Interviewer: How does a binder cover exposed hydrophobic side chains while accommodating the acids and bases around them? That is the problem at this largely helical site on a bacterial YCII-related domain-containing protein.

The target sequence is MKLYILSVSYTKPFSVVETHFPAHVEWLQERYRSGMILAFAKKVPLTGGIVIAAATDLETLRGEIEKDPFVIGAVAAYDITEIEPTRINPRLLDFAQDRD

The starting minibinder is GEESEEEEEAADARYEAIMLAVEIKQALKEGDKERARELFREFLRFLRKALPGMSGNERLRRALEEYLKKFEEALKQ

This is the structural model for those sequences.
């Protein structure tokens, strides 16, 4: 299992991208529930998103990204960086919006 | 200015409403009506903020309205 940082950038005007939000959010949350997506966040300002994903390999990850309605609709582009974490400070969770 | 800030707040509210709608669908699928009702209350709060500025985005407005109708029916009892 490998870890990836995905930088998602909108490539169309926001009003066009926004029409794809419902389908994209469904794609995103399904993979969050399955554990493939470990974290997702909005960029500030909202020009796209950052995703932390786990996959067996890059080919598997790309196969799932191709199913993203943002990619199918050509309204966003992905930049994929594989990482090997050296240290993860558990204070990272302090920034999560938890619904206890 | 002020118009730009209102547009950003409305867009953020639309994003949050969509996020909640997907969570409500999942909670209903799992049979967790108590959680679905809690999420639905928050969905309504964001939906009220989300509707301003949607006159030019009929597809998204319709999608949010379809979610609303579906959830009202599912949580009627």
């Amino acid at each position: 299992m490998k870890l990836y940082i995905l930088s998602v950038s909108y490539t169309k005007p926001f009003s066009v991208v926004e029409t794809h939000f419902p389908a994209h959010v469904e794609w995103l949350q399904e993979r969050y529930r399955s554990g493939m997506i470990l974290a997702f966040a909005k960029k500030v300002p909202l020009t796209g998103g950052i995703v932390i994903a786990a996959a067996t390999d890059l080919e598997t990850l790309r196969g799932e990204i191709e199913k993203d309605p943002f990619v199918i609709g050509a309204v966003a582009a992905y930049d994929i960086t594989e990482i090997e974490p050296t240290r993860i400070n558990p204070r990272l969770l302090d920034f999560a919006q938890d619904r206890d | 200015g002020e118009e730009s800030e209102e547009e950003e707040e409305a867009a953020d509210a639309r994003y949050e409403a969509i996020m909640l709608a997907v969570e409500i669908k999942q909670a209903l699928k799992e049979g967790d009506k108590e959680r679905a009702r809690e999420l639905f209350r928050e969905f309504l709060r964001f939906l009220r903020k989300a509707l301003p500025g949607m006159s030019g985005n009929e597809r998204l407005r319709r999608a949010l309205e379809e979610y609303l109708k579906k959830f009202e029916e599912a949580l009627k009892q």

Designer: It needs both a matching shape and suitable polar partners. Every structure and outcome here comes from computation, with no measurement behind it.

Interviewer: What do Y15T and A63T do to the binder?

Designer: Y15, in helix 1, lies against target F21 and K42; A63, in helix 3, has no stable contact. The modelled interface deteriorates. T63 reaches target P22, but T15 keeps only F21, so losing the ring probably matters. The parent sequence stays.

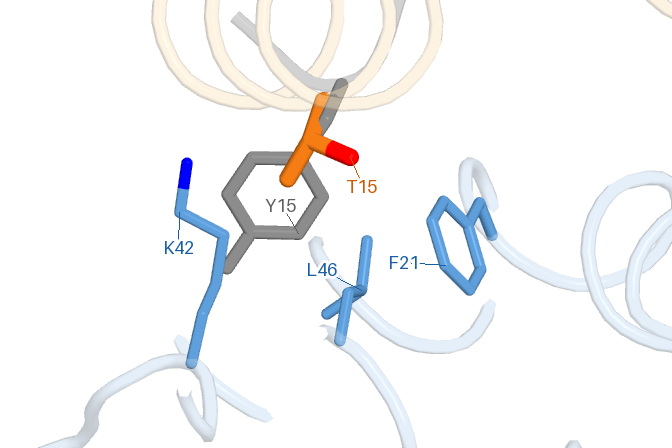
Y15T beside target F21, K42 and L46, with the old side chain gray, the new one orange and target residues blue. These views use one predicted model apiece and draw its polar contacts as dashes; the text goes by what most predictions agree on, which may be fewer bonds.

Interviewer: And Y15R with L60Y?

Designer: This replaces the same tyrosine, plus a helix 3 leucine resting on target E18 and P22. The pair is computed to be strongly unfavorable. No reliable binding arrangement emerges; charge near target K42 or extra bulk near P22 could be responsible.

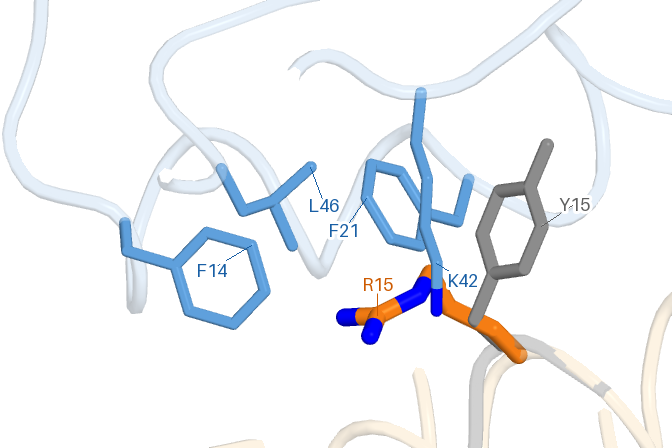
Y15R near target F14, F21, K42 and L46.

Interviewer: What about A11Q and I18V?

Designer: In helix 1, A11 touches target F14, and I18 meets target F21, P22 and V25. The modelled interface improves, making this the parent sequence. Both positions keep their partners, and binder N57 gains contact with target E18. Valine may fit the hydrophobic patch better, though glutamine could also contribute.

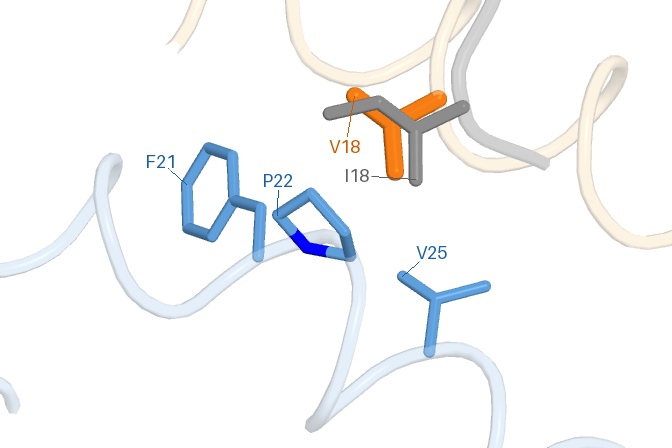
I18V against target F21, P22 and V25.

Interviewer: How do V18A and L39G fare?

Designer: V18 covers that patch, while L39, in helix 2, grazes target R99. These substitutions are expected to reduce affinity greatly. The binder cannot be placed with confidence. Alanine may underfill the patch, and glycine may destabilize its helix.

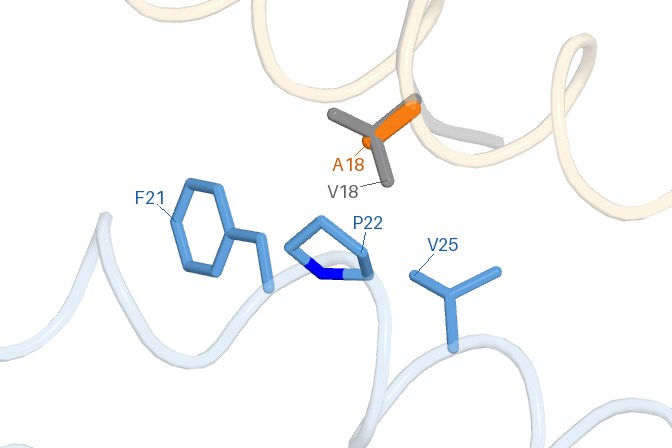
V18A beside target F21, P22 and V25.

Interviewer: Suppose V18A comes with R14Y?

Designer: Binder R14, a turn from V18, forms a salt bridge with target E18. The modelled interface deteriorates sharply, and placement is again uncertain. The shared alanine is suspect, but neither mutant isolates it.

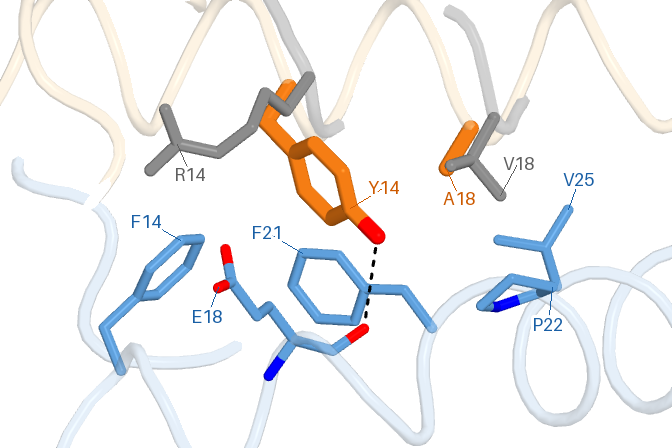
R14Y and V18A with target F14, E18, F21, P22 and V25.

Interviewer: What happens with R35H and R59Q?

Designer: R35, in helix 2, has no lasting contact; R59, in helix 3, brushes target T19. The prediction is essentially unchanged, so the parent sequence stays. Q59 settles against T19, while a salt bridge from binder E16 to target R99 disappears, perhaps offsetting the gain.

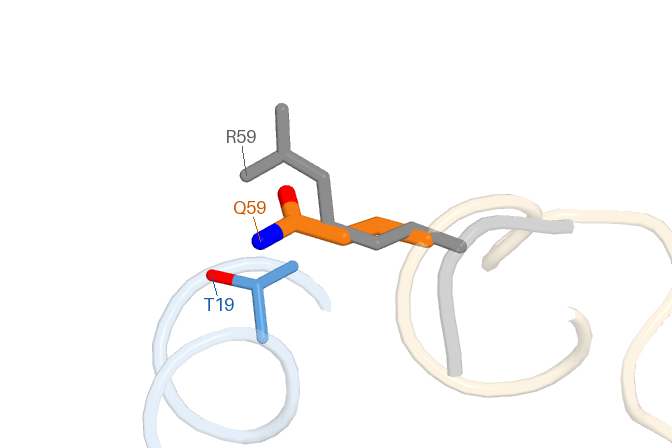
R59Q next to target T19.

Interviewer: And D12S with A63T?

Designer: D12, in helix 1, pairs with the charge of target K42; A63 has no regular partner. This mutant is computed to be favorable and is carried forward. S12 hydrogen-bonds to K42 and T63 skims target P22, although binder Q26 loses a hydrogen bond to target R33. The contacts do not clearly explain the gain.

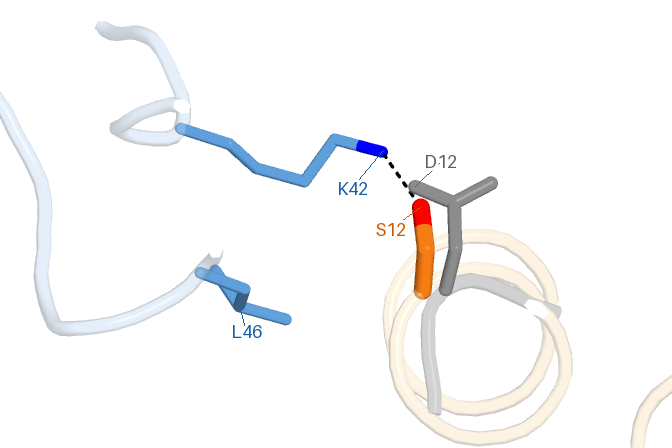
D12S near target K42 and L46.

Interviewer: What of Q11E, V18D, V22A and L60R together?

Designer: Q11 touches target F14, V18 the hydrophobic patch, V22 target V25, E26 and Q29, and L60 target E18 and P22. The modelled interface deteriorates severely, leaving no dependable pose. Burying aspartate against nonpolar groups is a plausible cause, among several simultaneous changes.

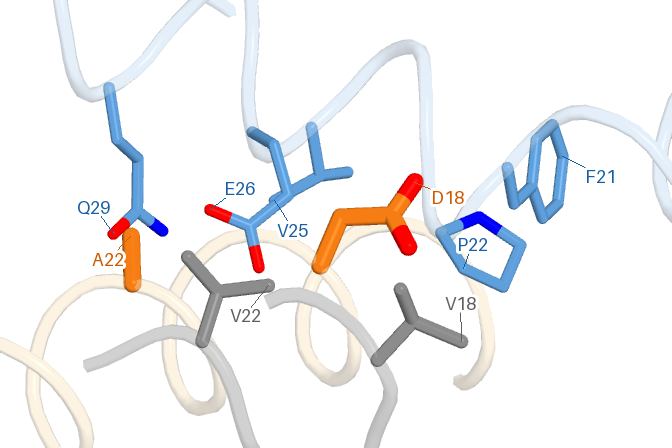
V18D and V22A, laid onto the parent's pose, with target F21, P22, V25, E26 and Q29.

Interviewer: How about M19V and N57S?

Designer: M19, in helix 1, contacts target V25, Q29 and F40, with a backbone hydrogen bond to Q29. Loop residue N57 hydrogen-bonds to target E18 and the backbone of target S15. The pair is expected to enhance affinity and joins the parent sequence. V19 retains V25 and the backbone bond; S57 retains E18. Contacts are lost, so the reason is unclear, though shorter side chains may cost less to immobilize.

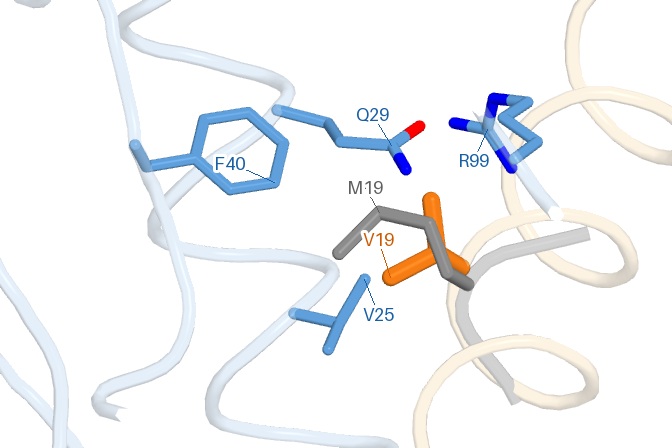
M19V with target V25, Q29, F40 and R99.

Interviewer: What follows from E16D, E38R, R41K and L47Y?

Designer: E16, in helix 1, lies along target K42 and forms a salt bridge; the others, in helix 2, lack persistent contacts. The modelled interface improves, and all four are kept. D16 preserves the bridge, R38 just reaches target D100, and binder T63 sits more firmly on target P22. No single substitution can take the credit.

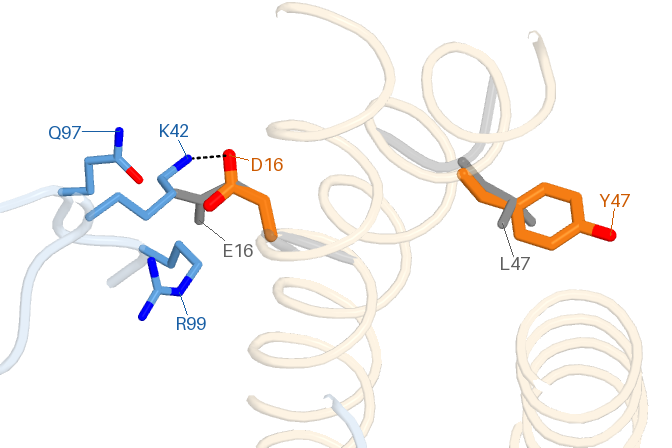
E16D and L47Y with target K42, Q97 and R99.

Interviewer: And Q26E with Y67V?

Designer: Q26, in helix 1, leans on target R33; Y67, in helix 3, lightly touches target P22. The combination is computed to be highly unfavorable. E26 gains a salt bridge to R33, but V67 has no stable contact, and binder S57 loses its hydrogen bond to target E18. Removing the tyrosine may disturb the binder's own packing.

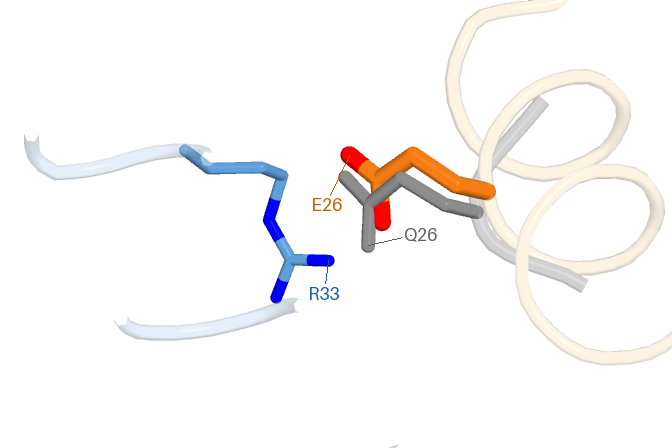
Q26E beside target R33.

Interviewer: What do R35K and R48E change?

Designer: Both positions are in helix 2, without consistent target contacts. Expected affinity stays about level, and neither substitution is kept. The new residues also lack partners, which probably explains it.

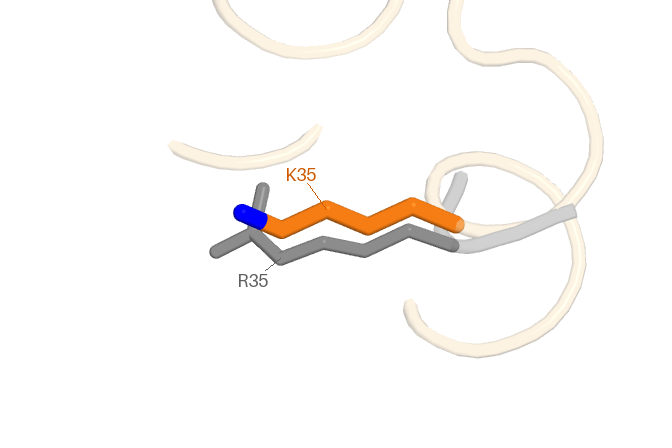
R35K, with no target residue close enough to draw.

Interviewer: How does R14Q with E42G compare?

Designer: R14 bridges to target E18, and E42, in helix 2, grazes target R99. This mutant is expected to reduce affinity substantially. Q14 offers E18 only a hydrogen bond, G42 loses touch with the target, and binder T63 loses its packing against target P22. Either the missing charge pair or a glycine-weakened helix could account for it.

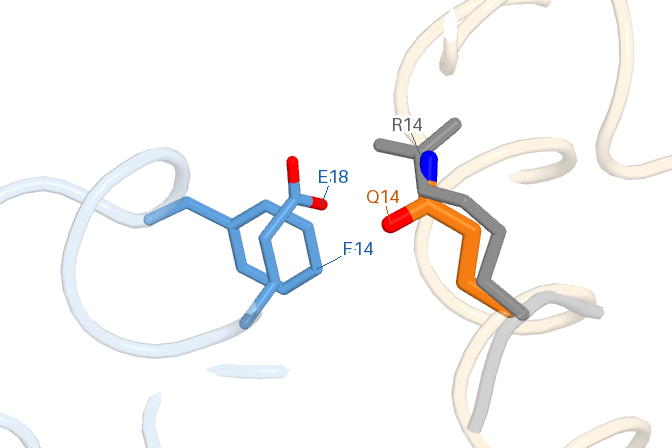
R14Q near target F14 and E18.

Interviewer: What about Y15D, D16Y, V19L and E23S?

Designer: All lie in helix 1. Y15 meets target F21 and K42, D16 pairs with K42, V19 contacts target V25 and Q29, and E23 brushes target Q29 and R99. The modelled interface deteriorates drastically. No trustworthy pose remains, plausibly because both the aromatic contact and the neighboring salt bridge are disrupted.

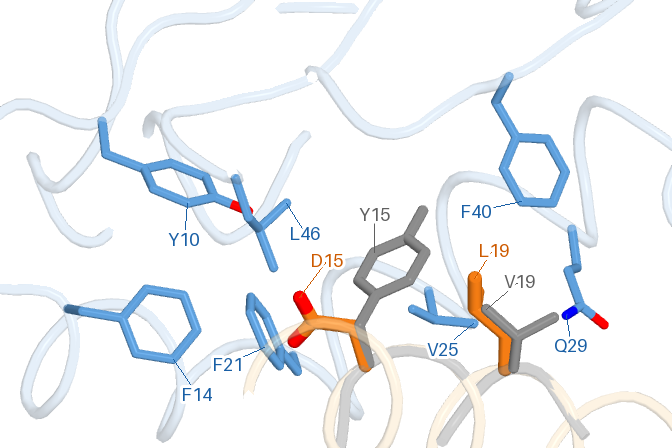
Y15D and V19L, laid onto the parent's pose, with target residues including F21, V25, Q29 and F40.

Interviewer: And R35K with F46N?

Designer: Neither helix 2 residue regularly meets the target. The pair is computed to be roughly neutral, so the parent sequence stands. K35 only skims target D100 and N46 has no partner, suggesting that both are peripheral to the interface.

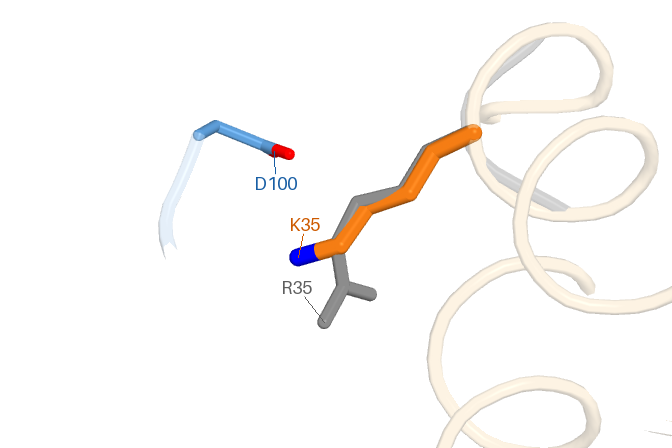
R35K near target D100.

Interviewer: What happens with Q11R and D16E?

Designer: Q11 rests on target F14, and D16 bridges to target K42. The modelled interface is about as good as before, and the substitutions are not adopted. Both interactions persist, E16 adds packing against K42, and binder E8 gains a hydrogen bond to the backbone of target L46. The replacements seem to do much the same jobs.

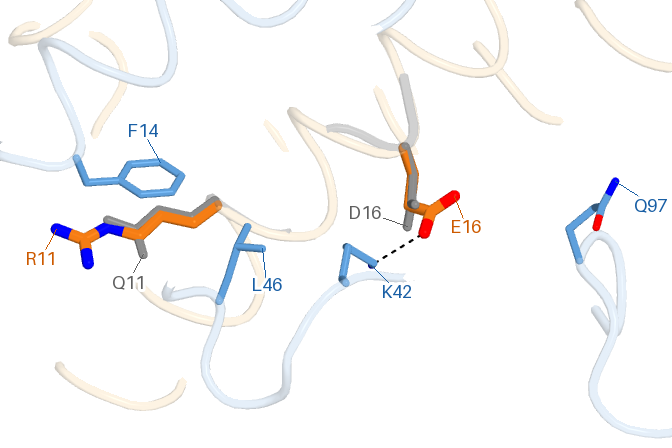
D16E and Q11R with target F14, K42, L46 and Q97.

Interviewer: Which design comes out best overall?

Designer: The one carrying A11Q, D12S, E16D, I18V, M19V, E38R, R41K, L47Y, N57S and A63T. Its interface is confidently modelled and is computed to be far more favorable than the start.

Its sequence is GEESEEEEEAQSARYDAVVLAVEIKQALKEGDKERARRLFKEFLRFYRKALPGMSGSERLRRTLEEYLKKFEEALKQ

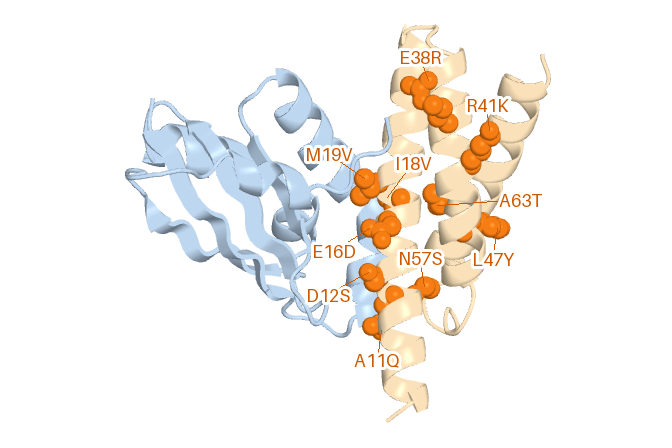
The final complex, with the target pale blue, the binder pale orange and side chains differing from the start as orange spheres.

Interviewer: So what does this target want from a binder?

Designer: The predictions favor a helix laying nonpolar side chains across target F21, P22 and V25: tyrosine at binder position 15 and valines at 18, 19 and 22, supported by L60 and T63 from helix 3.

Around that center, they favor polar partners. Binder R14 and S57 engage target E18, binder S12 and an acid at 16 engage target K42, and binder K25 pairs with target E26. Binder glutamines 11 and 26 rest against target F14 and R33, respectively.

Mutants that replace binder Y15, R14 or L60, put alanine or aspartate at 18, or introduce glycine into helix 2 are all computed to be unfavorable, as is Q26E with Y67V despite its added salt bridge. Because the substitutions come in groups, each individual warning is an inference. Overall, the predictions favor a snug hydrophobic center with its surrounding polar partners preserved.